# Substitutions in an antibody Fv against a Sporomusaceae phage tail assembly protein

The surface covered by the binder combined a short strand and its adjoining loop with several helical segments and a further loop, mixing acidic and nonpolar side chains. It belonged to a phage tail assembly protein from Sporomusaceae, or possibly to one domain of it.

Target: MKNQEGTASENQDTTTGNITIPFRKPFVFEGNKYTEIKLDLDKLTGKDVIDAEAEARAMGVRAIMLESAKAYQAIIAAKAAGVSVDLIQALPAKEFSSVTGEVQSFLLE

Starting Fv: VH: EVQLVESGGGLVQPGKSLKLSCEASGFSISYASMHWVRQAPGRGLESVAYIELDGKPPKYADAVKGRFTVSRDNAKNLLFLQMNILKSEDTAMYYCARGGVPIHYWGQGTMVTVSS VL: DIQMTQSPSSLPASLGDRVTINCQASQDIETRLNWYQQKPGKAPKLLIYYTNKLADGVPSRFSGSGSGRDSSFTISSLESEDIGSYYCQQKFEALLTFGPGTKLEIK

Predicted starting complex, target first:
């Protein structure tokens, strides 16, 4: 818990890495229907982060602050959700922004 | 840069087996969907197999179900296609392909010829 | 399985012509349709994704349109390097399906 804000939210500092992002509409990807995506960010290891950096660099990401690069954030989100990065990149823009925004907050906290 | 390189093709007799490999570089196949696609000489493209992530069942074209098995070795960044009980109609160029990002990456292909 | 059809199967055309290839899916696939070019002896090359978006490095004379079950691919002014086969491909289901192809030839 960052500061005391445990109000109507059940969010806790130690569980901020387990985030569910509901979709505005059902999203069909490769024959499967998704109404949400769950990010288990707390289960990621340093190896996952290092591997994501290498993958982002190989894909041409050149940002000095990778933690702010959307492509890097998408790779991390895919690892956290146990889905292909293809699914993350195919999300509608609002859902994609929500997903990558949560990853950014997690990495920069 | 992203690269895919297939290997393991060759001439084989009907009823025999062959294992194809695809080596990926520039990305981790552990979080990418991967495809095998084939093309018989002078014919169109035909999907063979699809594999997403560990723990999710692969999908196969009807023509190869029960005979072909797709698998991956995430630590070595390799995709495999085990082809059993080969038939002459399996003769084709076999490509591996990465799904995902709007640009599909394809290997150069490996030729499988099934002939007596 | 989603079945894909394409017309025409063979398309002879002259340099500078506007060329259109049509593709139909057996069910609504929204805009999840790709177009590929294949030169003899080469792997397929992605030209158009999500029905109407150009892949990187693809000339602006190529375009795509459509939605639902019906899509089309257009070359606004045919050039000699455009000879080859063209395939539509759905990406709505996990297992991809391709159209049967259109062989484009210069008269």
């Amino acid at each position: 818990m960052k500061n005391q804000e445990g109000t109507a939210s059940e969010n806790q500092d130690t569980t901020t890495g387990n985030i569910t992002i509901p979709f505005r509409k059902p999203f069909v990807f490769e024959g499967n229907k998704y109404t949400e995506i769950k990010l288990d960010l707390d289960k990621l290891t340093g190896k996952d982060v290092i591997d994501a950096e290498a993958e982002a660099r190989a894909m041409g990401v050149r940002a000095i602050m990778l933690e702010s690069a959307k492509a890097y954030q998408a790779i991390i989100a895919a690892k956290a959700a146990g889905v292909s990065v293809d699914l993350i990149q195919a999300l509608p823009a609002k859902e994609f922004s929500s997903v990558t925004g949560e990853v950014q907050s997690f990495l920069l906290e | 840069e992203v690269q895919l390189v297939e290997s393991g093709g060759g001439l084989v007799q009907p009823g025999k087996s062959l294992k194809l490999s695809c080596e990926a570089s520039g990305f981790s196949i552990s979080y990418a969907s991967m495809h095998w696609v084939r093309q018989a000489p002078g014919r169109g493209l035909e999907s063979v197999a699809y594999i997403e992530l560990d723990g999710k069942p692969p999908k196969y074209a009807d023509a190869v179900k029960g005979r072909f098995t797709v698998s991956r070795d995430n630590a070595k960044n390799l995709l495999f296609l085990q082809m059993n009980i080969l038939k002459s109609e399996d003769t084709a160029m076999y490509y591996c392909a990465r799904g995902g990002v709007p640009i599909h990456y394809w290997g150069q292909g490996t030729m499988v010829t099934v002939s007596s | 399985d989603i079945q894909m059809t394409q017309s025409p199967s063979s398309l002879p055309a002259s340099l500078g012509d506007r060329v259109t290839i049509n593709c139909q899916a057996s069910q609504d696939i929204e805009t999840r349709l790709n177009w590929y070019q294949q030169k003899p002896g080469k792997a397929p090359k992605l030209l158009i994704y999500y029905t109407n978006k150009l892949a990187d490095g693809v000339p602006s004379r190529f375009s795509g349109s459509g939605s639902g079950r019906d899509s089309s691919f257009t070359i606004s002014s045919l050039e000699s390097e455009d000879i080859g086969s063209y395939y539509c491909q759905q990406k709505f289901e996990a297992l991809l399906t391709f159209g049967p192809g259109t062989k484009l030839e210069i008269k």

On the target, the strand and its loop ran from Phe27 to Gly31, and the second loop from Gly82 to Ser84. Helices contributed Asp51, Ala52, Glu55, Ala58, Met59, Ile75, Val85, Asp86, Gln89 and Ala90. Binder residues are prefixed H: (heavy) or L: (light) and numbered sequentially along each chain, while target residues have no prefix.

All structures and binding changes were computational predictions, not observations. Each candidate was compared with its parent, the best design up to that point. The starting Fv had no reliably modelled binding mode.

## 1. H:Glu52Asp/H:Leu53Ile

What H:Glu52Asp/H:Leu53Ile produced was much tighter predicted binding. The Fv took up a defined position, with H:Ile53 of CDR-H2 resting against Gly82, Val83 and Ser84, a loop plausibly suited to a branched nonpolar side chain. H:Asp52 lay near Glu30, a pairing of like charges that offered no obvious benefit. Neither substitution was tested alone, and both were carried forward.

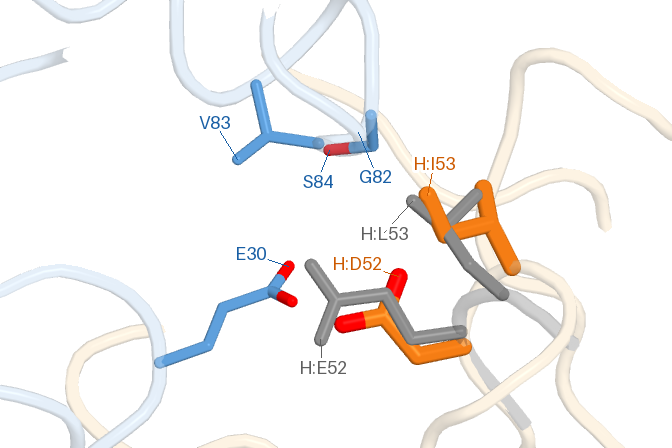
H:Glu52Asp and H:Leu53Ile beside Glu30, Gly82, Val83 and Ser84, with old side chains gray, new ones orange and target residues blue. In every panel, a dashed line is a polar contact in that particular model; the text counts only contacts that most of the models share.

## 2. H:Ser28Ala/H:Ile53Arg

With H:Ser28Ala/H:Ile53Arg in place, the binder was predicted to fall far short of the parent. No reliable complex was obtained. In CDR-H1, H:Ser28 had hydrogen-bonded to Glu55 through its backbone, which alanine could in principle also do. A long, charged arginine against the Gly82–Ser84 loop was therefore the likelier, though unproven, cause. The parent was retained.

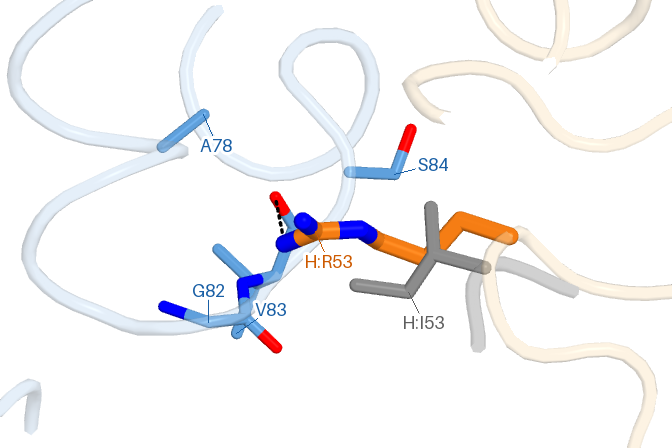
H:Ile53Arg with Ala78, Gly82, Val83 and Ser84.

## 3. H:Gly26Lys/H:Gly100Pro

When H:Gly26Lys/H:Gly100Pro was introduced, modelled binding weakened greatly. In CDR-H1, H:Lys26 grazed Ala58, as glycine had, and also Met59. In CDR-H3, H:Pro100 lost the glycine's faint contact with Asp86, while H:Pro102 came to rest on Gln89. These small shifts did not explain the decline, although either glycine may have allowed a backbone shape that its replacement disfavored. Both substitutions were discarded.

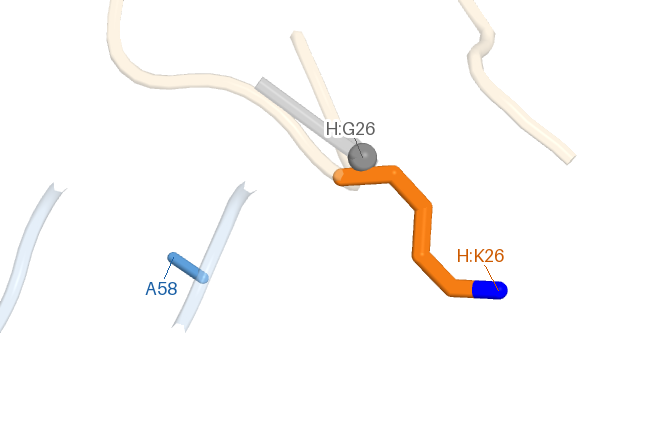
H:Gly26Lys near Ala58, with the old binder superposed on the new pose.

## 4. H:Ser33Gly/H:Gly100Asn

The predicted effect of H:Ser33Gly/H:Gly100Asn was strongly unfavorable. In CDR-H1, H:Ser33 had lightly touched Glu30, Ser84 and Asp86, whereas glycine reached only Ser84. H:Asn100 brushed Glu55, Val85 and Asp86. Hydrogen bonds appeared from the H:Val101 backbone to Asp86 and from H:Tyr105 to the Ala58 backbone. They apparently failed to offset the loss of H:Tyr50 packing on Glu30 and of the H:Arg98 salt bridge to Asp86. The parent stood.

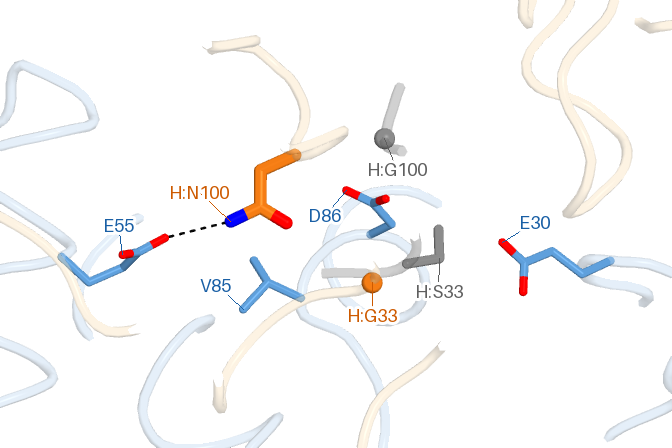
H:Ser33Gly and H:Gly100Asn with Glu30, Glu55, Val85 and Asp86.

## 5. H:Ile53Asn/L:Arg32Phe

The H:Ile53Asn/L:Arg32Phe variant probably bound far less strongly, according to the model. Polar H:Asn53 packed against Ser84 alone, giving up Gly82 and Val83. In CDR-L1, L:Arg32 had hydrogen-bonded to the Val28 backbone, but phenylalanine found no stable contact. H:Ser28 also lost its bond to Glu55, and H:Tyr31 its packing on Glu55 and Ile75, suggesting a wider loosening of the interface. Neither substitution was kept.

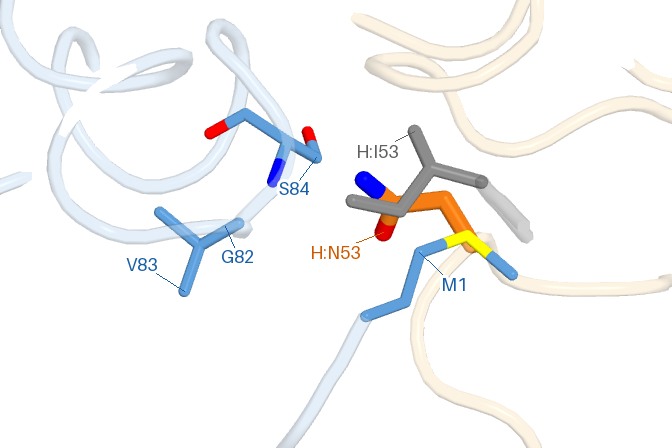
H:Ile53Asn with Gly82, Val83 and Ser84.

## 6. H:Tyr31Gly/H:Arg98Gly

In the prediction, the H:Tyr31Gly/H:Arg98Gly variant engaged the target much less strongly than the parent did. It had no dependable binding mode. H:Tyr31 of CDR-H1 had lain against Glu55 and Ile75 and made a backbone-to-backbone hydrogen bond with Val85, while H:Arg98 of CDR-H3 had paired with Asp86. The glycines removed an aromatic surface and a complementary charge at once, so their costs could not be separated. The parent was retained.

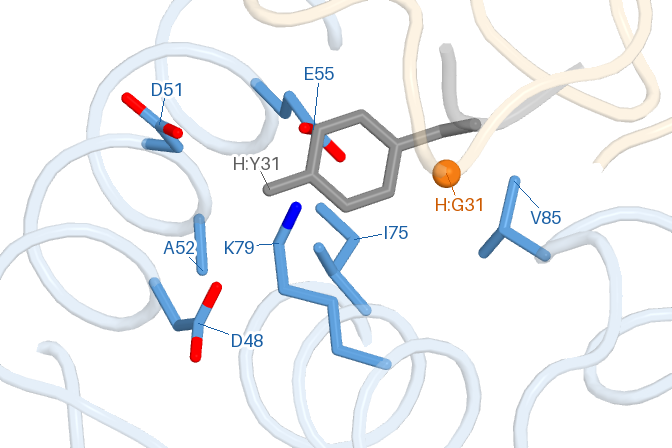
H:Tyr31Gly among Asp51, Ala52, Glu55, Ile75 and Val85.

## 7. H:Tyr31Phe/H:Gly100Ile

H:Tyr31Phe/H:Gly100Ile produced much weaker predicted binding. Again the Fv could not be placed with confidence. Phenylalanine kept the ring that had packed on Glu55 and Ile75, but lacked the hydroxyl. Isoleucine added branched bulk where glycine had just reached Asp86. Either the missing polar group or crowding in CDR-H3 could have been responsible, and the candidate was dropped.

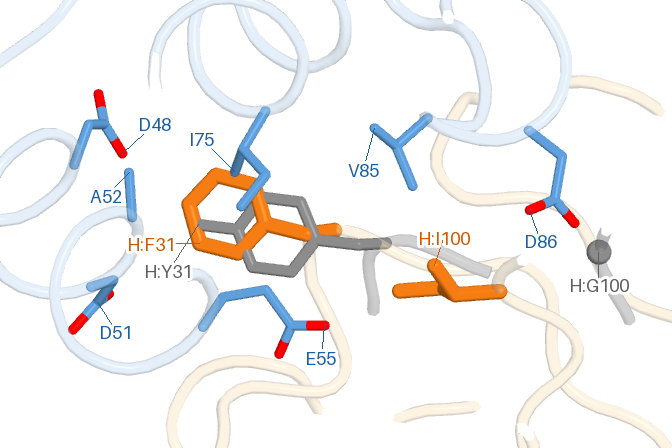
H:Tyr31Phe and H:Gly100Ile with Ala52, Glu55, Ile75, Val85 and Asp86.

## 8. H:Ala32Val/H:Pro57Arg

With H:Ala32Val/H:Pro57Arg in place, the binder was predicted to outbind the parent. In CDR-H1, H:Val32 kept the alanine's light contacts with Ser84 and Asp86 and extended them to Val85, perhaps filling the space better. Position 57 in CDR-H2 had no persistent target contact as proline or arginine, so any contribution from it was unexplained. This candidate became the parent.

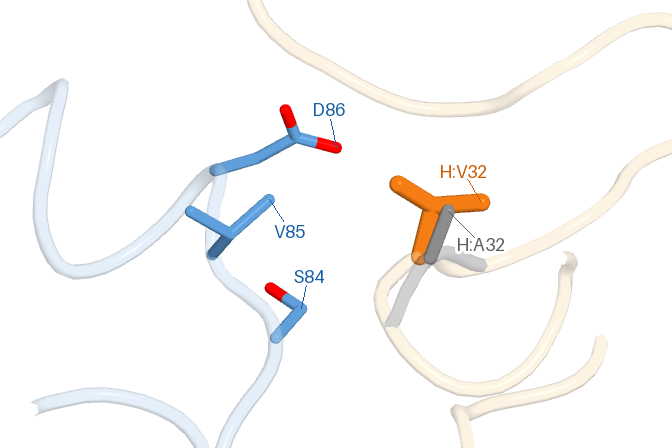
H:Ala32Val beside Ser84, Val85 and Asp86.

## 9. H:Gly99Leu/L:Arg32Ile

When H:Gly99Leu/L:Arg32Ile was introduced, computed binding improved. L:Ile32 exchanged the arginine's hydrogen bond to the Val28 backbone for packing against that residue, a reasonable match of aliphatic side chains. In CDR-H3, H:Leu99 lost the glycine's marginal contact with Asp86, and the H:Gly100 backbone lost a hydrogen bond to the same residue. H:Tyr31 gained a hydrogen bond to the Ala52 backbone. The benefit could not be assigned to either substitution, and both were carried forward.

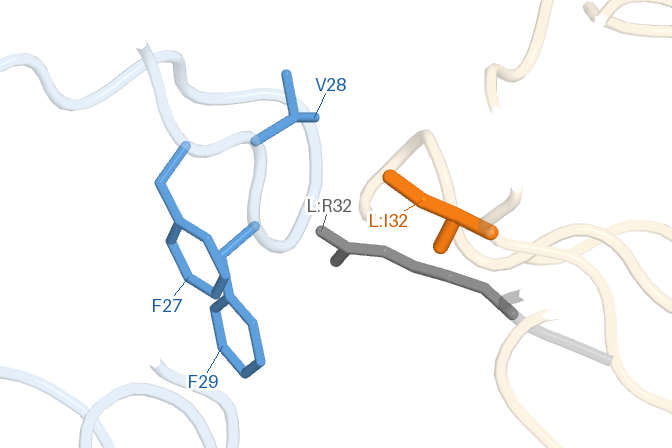
L:Arg32Ile beside Phe27, Val28 and Phe29.

## 10. H:Gly26Leu/H:Gly100Leu

H:Gly26Leu/H:Gly100Leu was predicted to be strongly unfavorable for binding. H:Leu26 still skimmed Ala58 but no longer Met59. H:Leu100 packed against Asp86, and H:Tyr31 gained packing on Lys79. The added contact did not help overall, possibly because a nonpolar side chain was a poor neighbor for a carboxylate, or because these positions needed glycine's backbone freedom. The parent stood.

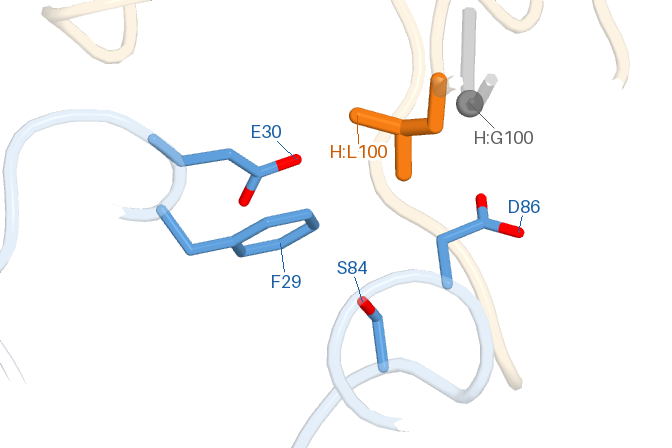
H:Gly100Leu with Phe29, Glu30, Ser84 and Asp86.

## 11. H:Gly26His/L:Glu30Tyr

The H:Gly26His/L:Glu30Tyr variant was expected to bind less strongly. H:His26 kept the same slight contacts with Ala58 and Met59, while L:Tyr30 in CDR-L1 lost the glutamate's faint contact with Val28. The contacts explained little, although a backbone preference for glycine at H:26 would fit the lysine, leucine and histidine results alike. Neither substitution was kept.

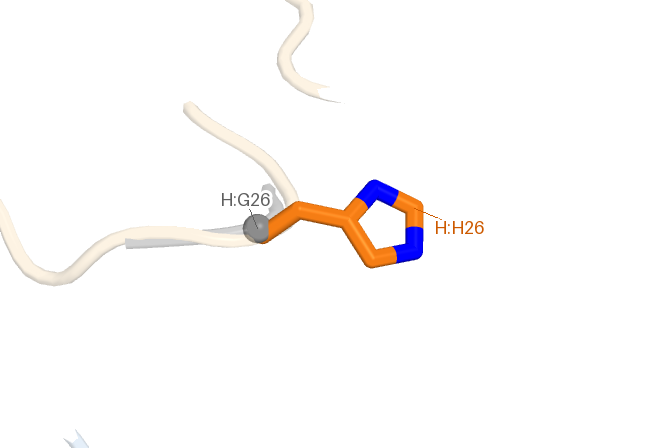
H:Gly26His, with no target residue close enough to be drawn.

## 12. H:Val32His/L:Lys91Tyr

The H:Val32His/L:Lys91Tyr variant engaged the modelled target less strongly than the parent did. H:His32 replaced the valine's light contacts with a hydrogen bond to Asp86, but the H:Arg98 salt bridge to Asp86 and the H:Tyr31 bond to Ala52 disappeared. In CDR-L3, L:Lys91 had formed a salt bridge with Glu30, whereas tyrosine made no lasting contact. The new bond seemed a poor exchange for these losses, and the parent was retained.

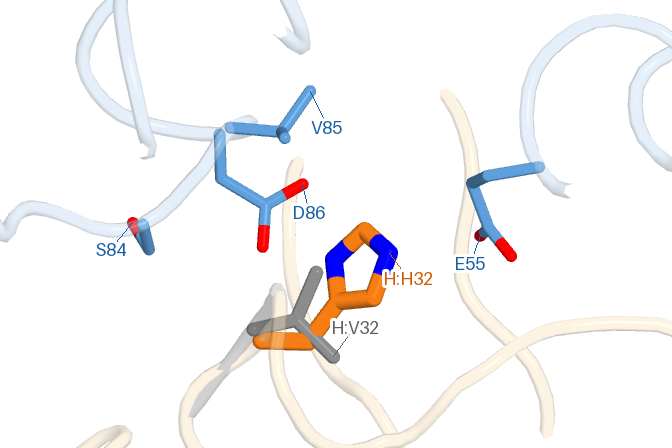
H:Val32His with Glu55, Ser84, Val85 and Asp86.

## 13. H:Ile53Val/L:Phe92Tyr

What H:Ile53Val/L:Phe92Tyr produced was essentially unaltered predicted binding. The shorter H:Val53 lost Gly82 but still packed on Val83 and Ser84, suggesting that a branched nonpolar side chain of either length sufficed. In CDR-L3, L:Tyr92 preserved the phenylalanine's packing on Val28 and its backbone-to-backbone hydrogen bond with Gly31. The parent was not replaced.

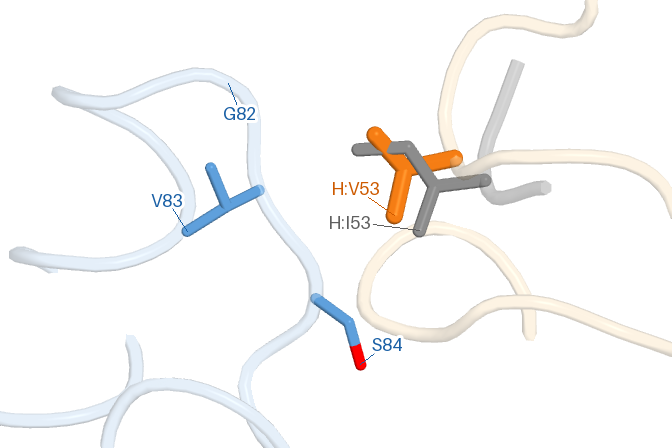
H:Ile53Val against Gly82, Val83 and Ser84.

## 14. H:Ile103Tyr/L:Phe92Arg

With H:Ile103Tyr/L:Phe92Arg in place, the binder roughly matched the parent in predicted binding. In CDR-H3, H:Tyr103 packed on Met59 and Gln89, where isoleucine had only grazed Gln89. L:Arg92 kept both the Val28 packing and the Gly31 backbone bond, so these did not require an aromatic ring. The L:Lys91 salt bridge to Glu30 was lost, perhaps cancelling a gain from the tyrosine. The parent stood.

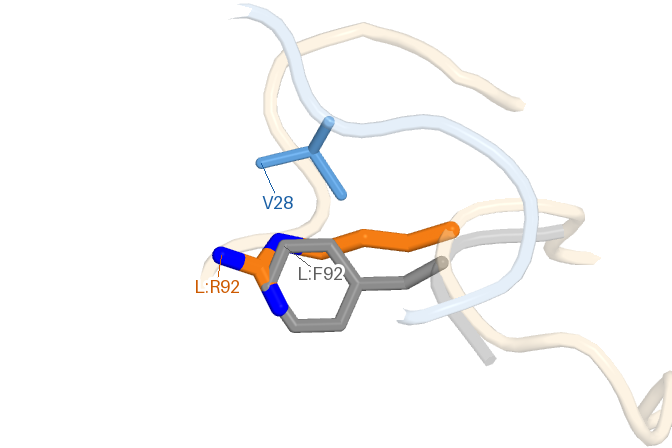
L:Phe92Arg beside Val28.

## 15. H:Ser33Arg/L:Phe92Pro

When H:Ser33Arg/L:Phe92Pro was introduced, predicted binding fell sharply. No credible complex remained. In this parent, H:Ser33 had hydrogen-bonded to Glu30, and arginine, despite its complementary charge, may have been too large for the site. Proline at L:92 restricted the backbone and removed its amide hydrogen, which could have disturbed the pairing with Gly31. Both substitutions were discarded.

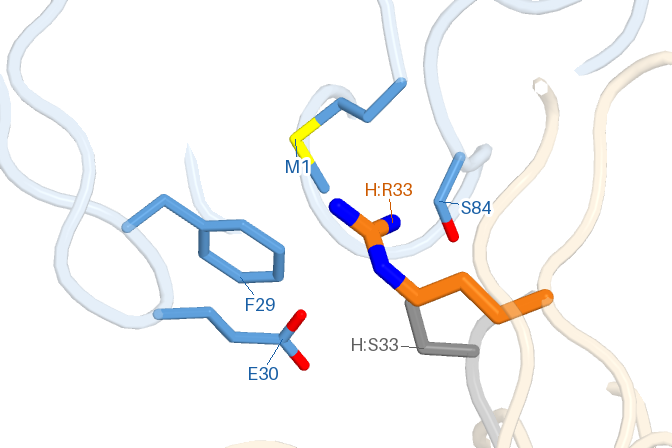
H:Ser33Arg with Phe29, Glu30 and Ser84.

## 16. H:Val32Ser/L:Ala94His

The computed effect of H:Val32Ser/L:Ala94His on binding was strongly unfavorable. The smaller, polar H:Ser32 still brushed Ser84 and Asp86 but lost Val85. In CDR-L3, L:His94 kept the alanine's packing on Glu30 and added a backbone-to-backbone hydrogen bond with it, while H:Ile103 gained packing on Met59. The result was consistent with a preference for valine at H:32, but the contacts did not account for its size. The parent was retained.

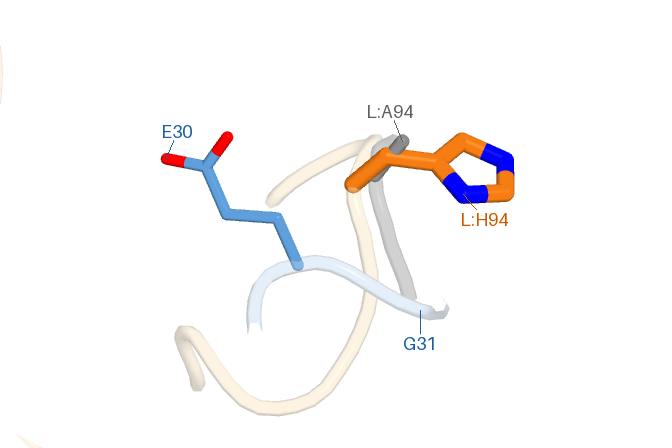
L:Ala94His beside Glu30 and Gly31.

## 17. H:Ile103Thr/L:Thr51Ala

The H:Ile103Thr/L:Thr51Ala variant was predicted to bind about as strongly as the parent. H:Thr103 lightly touched Asp86 as well as Gln89, and position 51 in CDR-L2 had no sustained target contact before or after. Both sites appeared peripheral, and neither substitution was adopted.

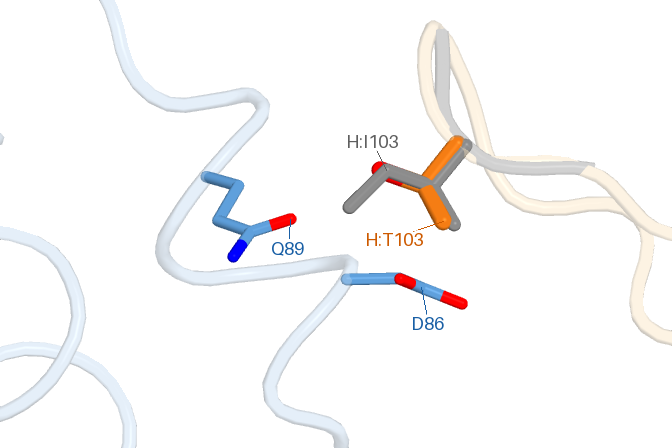
H:Ile103Thr near Asp86 and Gln89.

## Final design and target preferences

Candidate 9 was the best overall, with a confidently modelled interface and far stronger predicted binding than the start. It carried H:Ala32Val/H:Glu52Asp/H:Leu53Ile/H:Pro57Arg/H:Gly99Leu/L:Arg32Ile.

Final Fv: VH: EVQLVESGGGLVQPGKSLKLSCEASGFSISYVSMHWVRQAPGRGLESVAYIDIDGKRPKYADAVKGRFTVSRDNAKNLLFLQMNILKSEDTAMYYCARLGVPIHYWGQGTMVTVSS VL: DIQMTQSPSSLPASLGDRVTINCQASQDIETILNWYQQKPGKAPKLLIYYTNKLADGVPSRFSGSGSGRDSSFTISSLESEDIGSYYCQQKFEALLTFGPGTKLEIK

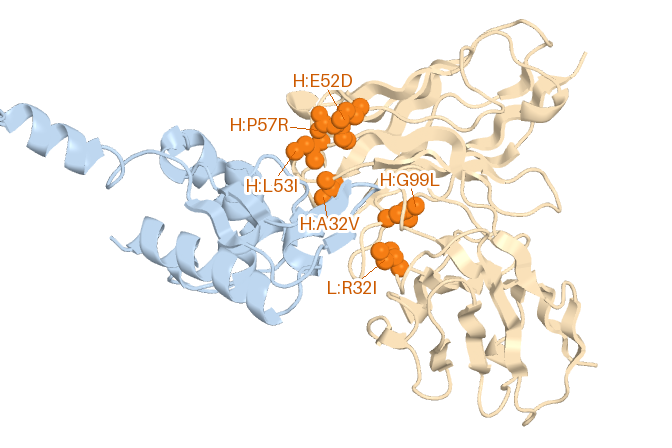
The final complex, with the target pale blue, the binder pale orange and side chains that differ from the start shown as orange spheres.

Because substitutions were always paired, preferences at single positions remained inferences. The predictions favored tyrosine at H:31, which packed on Glu55, Ile75 and Val85 and hydrogen-bonded to the Ala52 and Val85 backbones, alongside the H:Ser28 backbone bond to Glu55. They favored compact aliphatic side chains on three patches: isoleucine or valine at H:53 on the Gly82–Ser84 loop, valine at H:32 near Val85, and isoleucine at L:32 on Val28.

The target's acidic residues were matched with charged or hydrogen-bonding partners. Asp86 paired with H:Arg98, and every candidate that lost this bridge had weaker predicted binding. Glu30 received hydrogen bonds from H:Ser33 and H:Tyr50, packing from H:Tyr50 and L:Ala94, and a salt bridge from L:Lys91 that seemed less essential. Phenylalanine, tyrosine and arginine at L:92 all maintained the Val28 and Gly31 contacts, and H:103 also tolerated varied side chains.

The predictions argued against replacing H:Gly26, H:Gly100, H:Tyr31, H:Ser33 or H:Arg98, against polar or charged residues at H:32 and H:53, and against proline at L:92. They favored preserving the contacts around Glu30, Glu55 and Asp86 over adding new ones at their expense.